Designing a minibinder for RlpA

A tryptophan on a strand, flanked by glycine-rich loops, marks the binding site studied here on RlpA, a probable endolytic peptidoglycan transglycosylase. The binder is a helical protein of 73 residues. All structures and effects on binding are computed, with each outcome reflecting how a prediction model judges the interface.

Target sequence: MRRIFLISALIFLASCAPGGHQWVEYGIASWYGPGFHGRRTASGEVFDMYKLTAAHNHLPFGTIVEVTNLENGKKVTVRINDRGPHKRGRIIDLSYRAAQKIGLIGPGLARVRVRVLKWGKRP

Starting binder: EEEEKEKLVKKLVKLVRKLKEKFKKKYPEEELEDYLDYAEDFKKRIYRAYERGESLEMLKLMEKILKKMIKNK

In silico complex, binder last:
């Protein structure tokens, strides 16, 4: 009886600690669009460079993240629907529209913070 | 028009060379490798877009983007 309550309490505590299970990553962002538009992403979805989406190496598809450009403070929320960039130090590739929103187009690369807002569904 | 696309691709590659020169002037050696690799990736995207038959409008968008990168601060 009491062992069941302890297990339930542990699960409840983990789910009630947003900062404790918030995944935060720092690294370099790049972006993609021209040349990829209309092709299928790794999730099978057709890539639309004008939608707010991104590629990440590991985050589950459907995960919603906040991406902050640390060089100008601008933020954008995107859904993970692709894999990549598979390059050392680069942690995320933003769609063209997402890159526009955080001033990433001109510089090409920027240091960013990626924060999970909502985890994607598992298959 | 295929001839117009081919001329534009040559122009785009020249713009990538200009972008690389800007990066060399702007960034210290420790960061420069990342930016030069980025510029090289952009060049590969140009050729792949051309080989895949991307529209002239998409190639012109790439030109606009490269010019913006070159003029960036």

The binder's second and third helices meet the target around that tryptophan, Trp31. Each variant is made from the best design so far, the incumbent, and compared with it. Substitutions are always in the binder.

What happens when Asn72, in the binder's tail, changes to His?

Result: Predicted binding is essentially unchanged. Both side chains rest against the target's Gly106 and Pro107, so the ring adds no new contact. The starting design remains the incumbent.

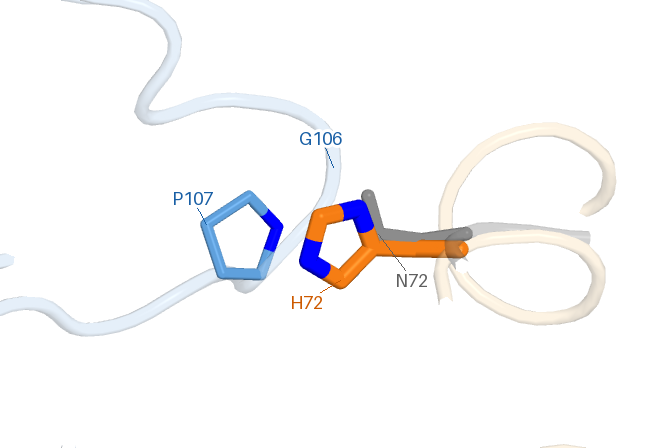
Asn72 to His beside the target's Gly106 and Pro107, with the old side chain gray, the new one orange and target residues blue. In every panel, a dashed line is a polar contact in that particular model; the discussion ignores those that don't recur across predictions.

How does Leu61 to Val, in the third helix, fare?

Result: It ranks lower. Leucine grazes the target's Pro34, Met49, Tyr50 and Tyr96, while the shorter valine reaches only Pro34. Binder Asn72 also loses target Pro107. Even light nonpolar contact may be worth keeping.

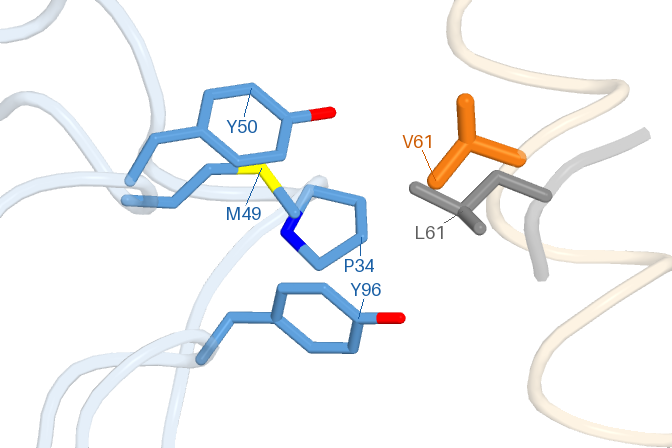
Leu61 to Val near the target's Pro34, Met49, Tyr50 and Tyr96.

And Asn72 to Ser?

Result: The calculation disfavors it. Serine only brushes the target's Gly106 and Pro107, suggesting that this position needs the reach of asparagine or histidine.

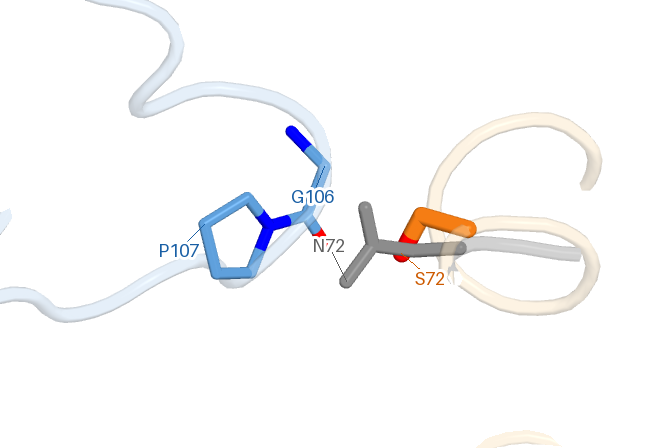
Asn72 to Ser beside the target's Gly106 and Pro107.

What does Tyr38 to Phe do in the second helix?

Result: Predicted binding is improved, and this variant becomes the incumbent. Without the hydroxyl, the hydrogen bond to target Trp31 gives way to packing against it, while contacts with the target's Ser30, Gly108 and Leu109 persist. Binder Arg48 also settles against target Phe36. A nonpolar ring seems to suit this largely hydrophobic patch.

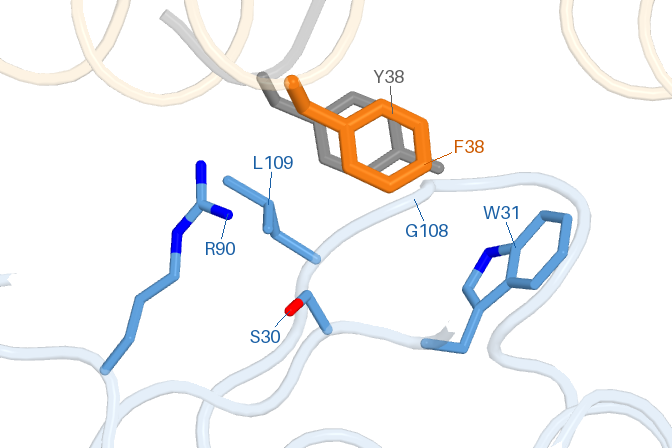
Tyr38 to Phe among the target's Ser30, Trp31, Gly108 and Leu109.

What follows from Phe23 to Trp in the first helix, with Met58 to Phe and Leu61 to Phe in the third?

Result: The variant comes out far behind in the prediction. Binder Trp23 stays at the fringe, Phe58 keeps target Pro34 but loses His37, and Phe61 gains firmer contact with target Met49 and Tyr96. The added bulk may strain the fit, but the contacts do not explain so large a drop.

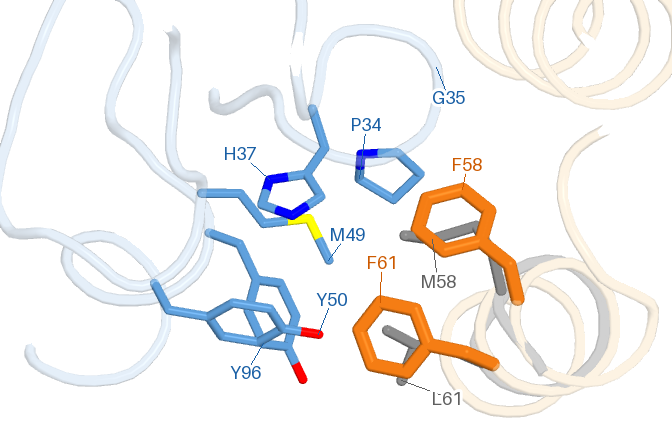
Leu61 to Phe and Met58 to Phe near the target's Pro34, His37, Met49 and Tyr96.

What about Met69 to Glu, late in the third helix?

Result: It ranks far lower. Methionine lies against target Gly106, whereas with glutamate the binder cannot be placed reliably. One plausible cause is the cost of taking a negative charge out of water and setting it against an uncharged loop.

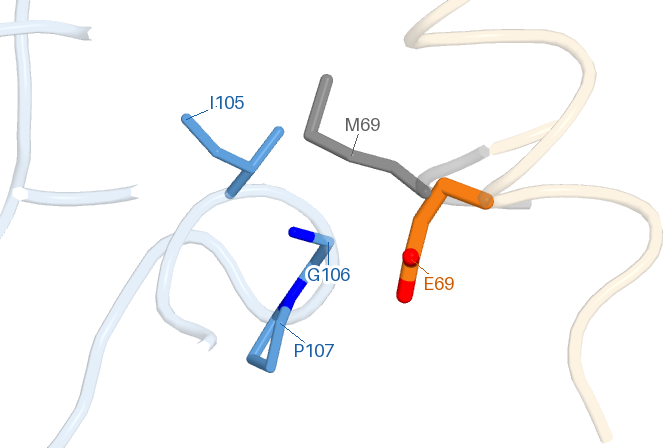
Met69 to Glu near the target's Ile105, Gly106 and Pro107.

How does Met69 to Gln compare?

Result: Predicted binding holds about level. Glutamine keeps target Gly106 and adds a hydrogen bond to the backbone of Ile105, which its amide can donate and a charged glutamate cannot. Binder Leu61 gains packing on target Tyr96, and binder Ile65 on Ile105, but binder Phe38 loses Ser30. The incumbent keeps Met69.

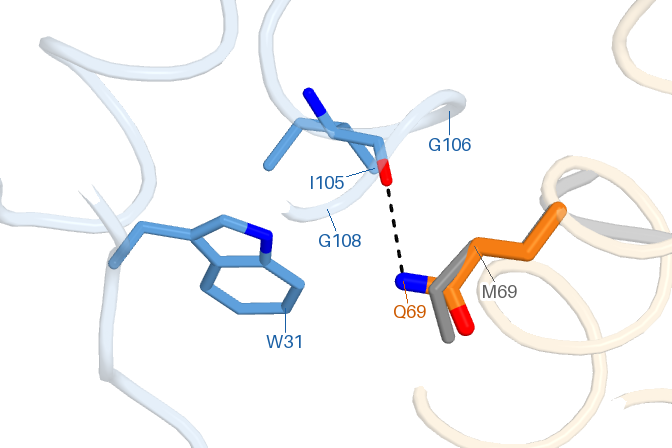
Met69 to Gln near the target's Trp31, Ile105 and Gly106.

Suppose Phe38 to Tyr, Lys68 to Phe and Met69 to Gln come together?

Result: The calculation favors the combination, and the new incumbent carries all three. Binder Tyr38 regains its hydrogen bond to target Trp31 but leaves Ser30. Phe68 covers the target's Ile105 and Gly106, where lysine met only Ile105, and Gln69 bonds to the Ile105 backbone. Elsewhere, binder Glu54 packs against target Gly35 and bonds to its backbone, while binder Asn72 loses Pro107. A flat ring plausibly suits exposed glycine, but this comparison cannot credit any one substitution.

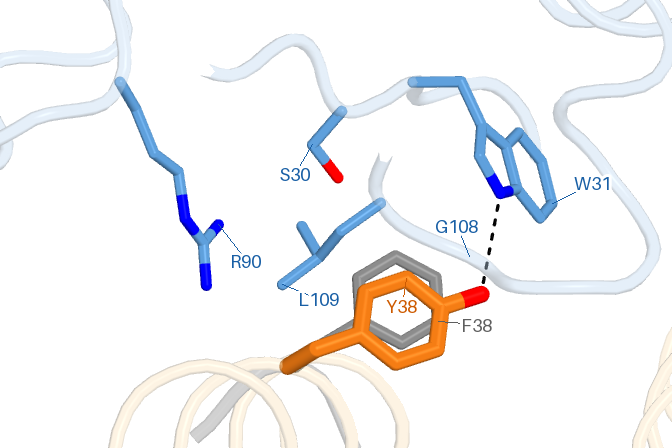
Phe38 to Tyr among the target's Ser30, Trp31, Gly108 and Leu109.

What comes of Asp34 to Leu, Tyr35 to Leu and Asp37 to Ile in the second helix?

Result: Together they are expected to reduce affinity. Binder position 34 remains marginal and Leu35 still meets target Leu109, but Ile37 cannot replace aspartate's salt bridges to target Lys87 and Arg90. That loss is a likely contributor, though it is not tested alone.

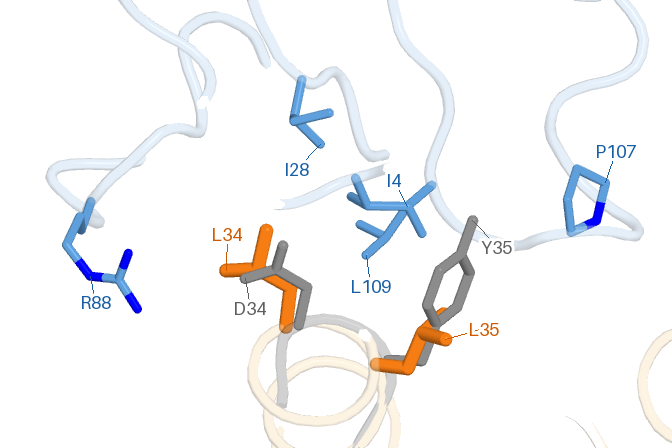
Asp34 to Leu and Tyr35 to Leu near the target's Ile28, Arg88 and Leu109.

How do Arg48 to Lys and Arg52 to Lys, in the second helix, fare with Gln69 to Ser?

Result: The variant ranks lower. Binder Arg48 bonds to the backbone of target Gly35 and lies against Gly35 and Phe36, while Lys48 makes no lasting contact. Lys52 loses arginine's bonds to the target backbone at Gly35 and His37 and sits near the like-charged Arg39. Binder Glu54 also leaves Gly35, although Ser69 bonds to the backbone of target Ile105 and Gly106. Arginine's broad hydrogen-bonding tip may matter more here than its charge.

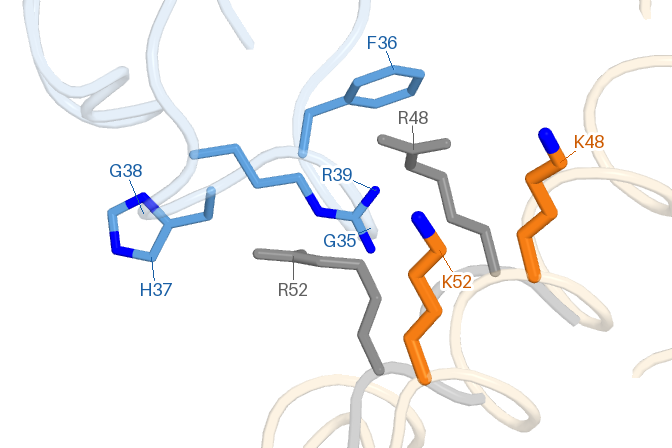
Arg52 to Lys and Arg48 to Lys beside the target's Gly35, Phe36, His37 and Arg39.

What happens with Glu54 to Asp, in the loop between the second and third helices?

Result: Predicted binding is greatly reduced, and no trustworthy placement emerges. Aspartate keeps the charge but is one carbon shorter, so it may fail to reach target Gly35 as glutamate does, or may reshape the binder's loop.

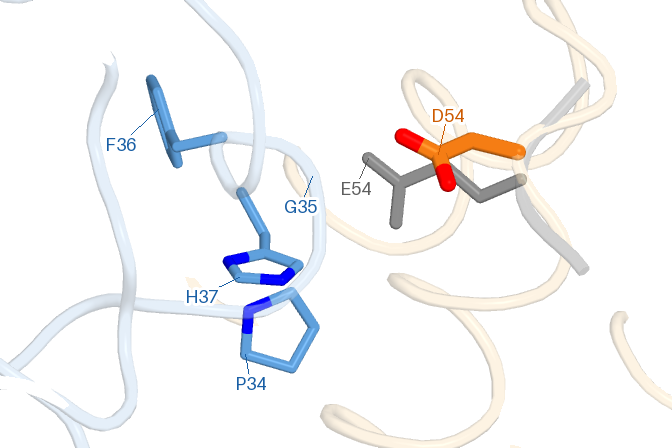
Glu54 to Asp, laid onto the earlier design's pose, near the target's Pro34, Gly35 and His37.

What if Tyr38 to Ala and Arg45 to Glu accompany Glu54 to Asp?

Result: This variant falls far behind in the prediction, with its position on the target uncertain. Alanine removes the ring beside target Trp31, and glutamate replaces an arginine that bonds to the Trp31 backbone and rests on target Tyr32 and Phe36. Since Asp54 alone causes a large drop, the cost of the other two is unknown.

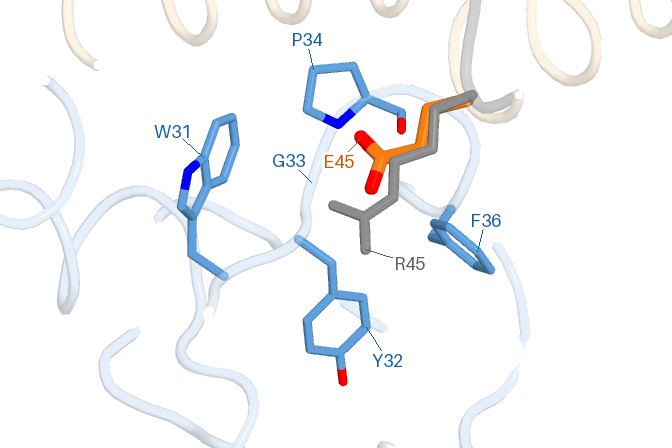
Arg45 to Glu, laid onto the earlier design's pose, near the target's Trp31, Tyr32 and Phe36.

And Arg48 to Gln, Glu54 to Asp and Gln69 to Met?

Result: The calculation strongly disfavors them and finds no dependable binding geometry. All three original side chains bond to target backbone, at Gly35 or Ile105. Asp54 again obscures what its companions do.

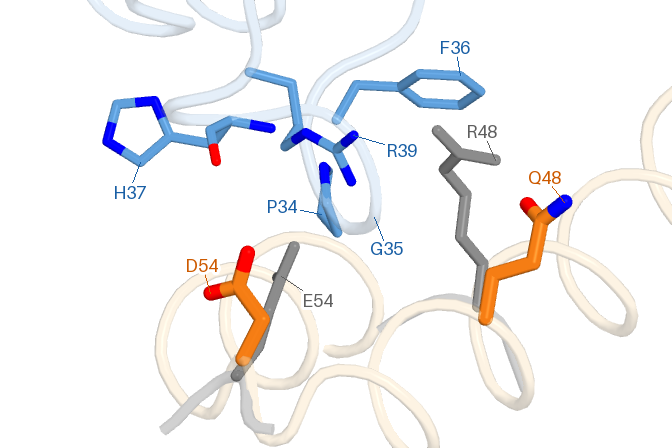
Arg48 to Gln and Glu54 to Asp, laid onto the earlier design's pose, near the target's Gly35, Phe36 and Arg39.

What does Gln69 to Met do alone?

Result: It ranks far lower. Methionine still touches target Gly106 but cannot supply the bond to Ile105, and binder Glu54 loses its hold on target Gly35. These two residues were about equal at position 69 earlier, so glutamine's value appears to depend on having Tyr38, Phe68 or both in the binder.

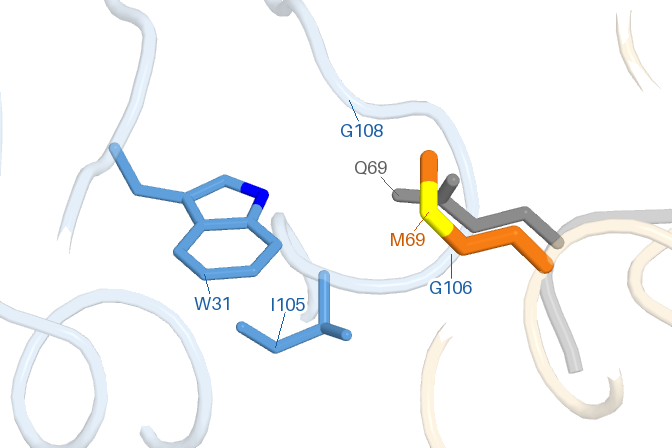
Gln69 to Met near the target's Trp31, Ile105 and Gly106.

How about Met62 to Trp, in the third helix?

Result: Predicted binding is reduced. Tryptophan keeps target Pro34 and adds Gly35, but binder Arg45 loses packing on target Tyr32, and binder Arg48 on Gly35 and Phe36. The large ring may win its contact by displacing neighbors.

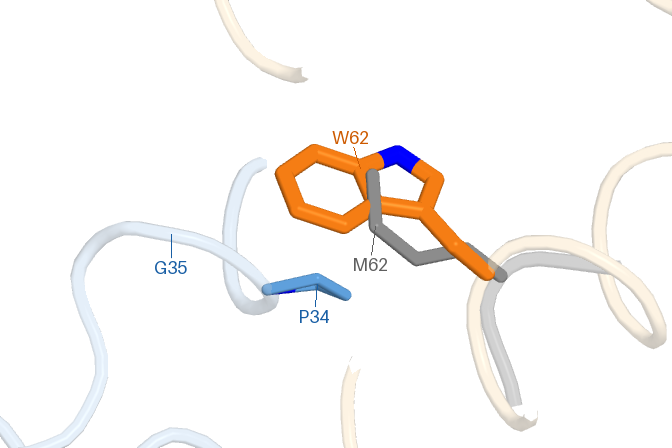
Met62 to Trp beside the target's Pro34 and Gly35.

What follows from Asp34 to Glu, Phe42 to Met and Glu54 to Lys?

Result: The variant comes out behind in the prediction. Binder Glu34 reaches target Ile28, but Met42 only skims Trp31, on which phenylalanine rests. Lys54 stays against target Gly35 and moves its backbone bond to His37, while binder Arg48 loses packing on Gly35 and Phe36. Weaker aromatic contact or the charge reversal could contribute.

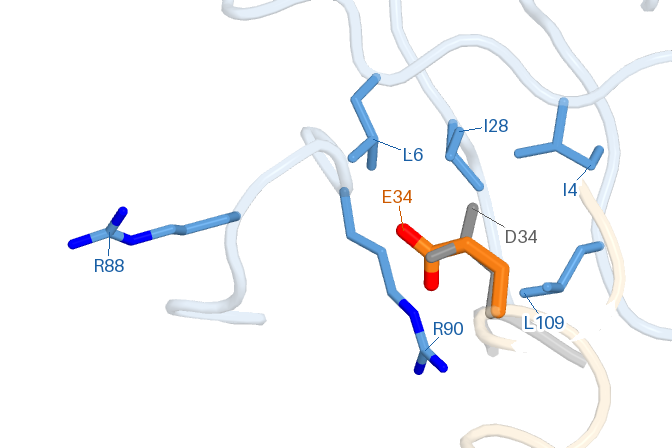
Asp34 to Glu near the target's Ile28, Arg90 and Leu109.

What does Tyr38 to Ile do?

Result: It is expected to reduce affinity. Isoleucine keeps the target's Gly108 and Leu109 but no longer engages Trp31. Binder Asp41 loses its salt bridges to target Lys87 and Arg90, and binder Glu54 its bond to Gly35. Since phenylalanine does well here without a hydroxyl, the missing ring is the likelier cause.

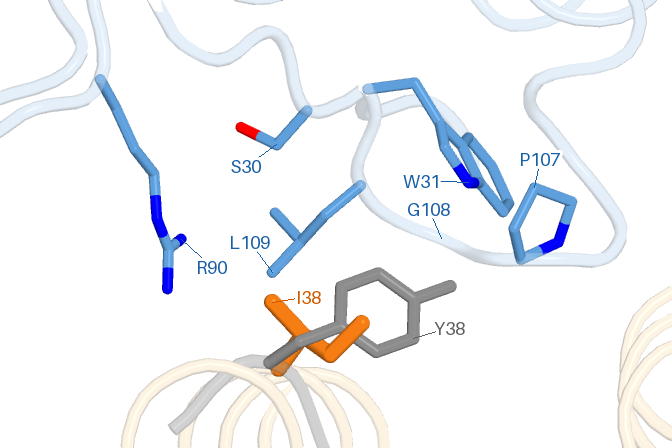
Tyr38 to Ile among the target's Trp31, Arg90, Gly108 and Leu109.

The best design overall differs from the start by Lys68 to Phe and Met69 to Gln, with Tyr38 restored. It ranks far higher than the start, and its interface is predicted with confidence.

Final binder: EEEEKEKLVKKLVKLVRKLKEKFKKKYPEEELEDYLDYAEDFKKRIYRAYERGESLEMLKLMEKILKFQIKNK

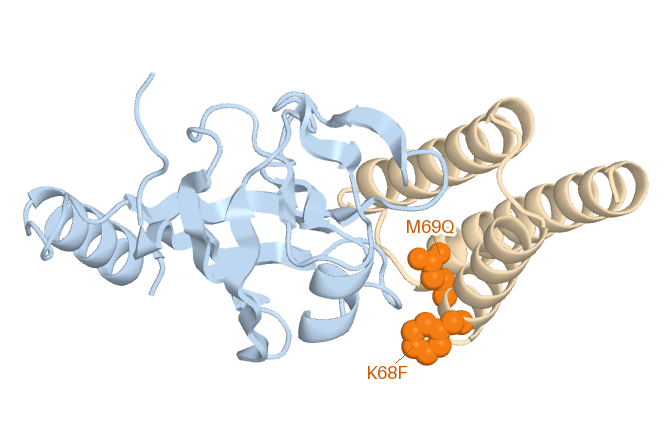
The final complex, with the target pale blue, the binder pale orange and side chains that differ from the start as orange spheres.

What does this target want from a binder? Around its Trp31, the predictions favor an aromatic ring at binder position 38, supported in the model by Phe42 and Ile65. Along its Ile105 and Gly106, they favor binder Phe68 together with the neutral hydrogen-bond donor Gln69, and asparagine or histidine at 72. The best design meets the exposed target backbone from Trp31 to His37 with Arg45, Arg48, Arg52 and Glu54, and pairs its Asp37 and Asp41 with target Lys87 and Arg90, though of these binder residues only Glu54 is tested alone.

Near the target's Pro34 and Tyr96, the predictions favor keeping the flexible, nonpolar Met58, Leu61 and Met62 of the binder. They weigh against bulky rings in that group, shorter side chains at binder positions 54, 61 and 72, isoleucine at 38, glutamate at 69, and a return to Met69 once Tyr38 and Phe68 are in place.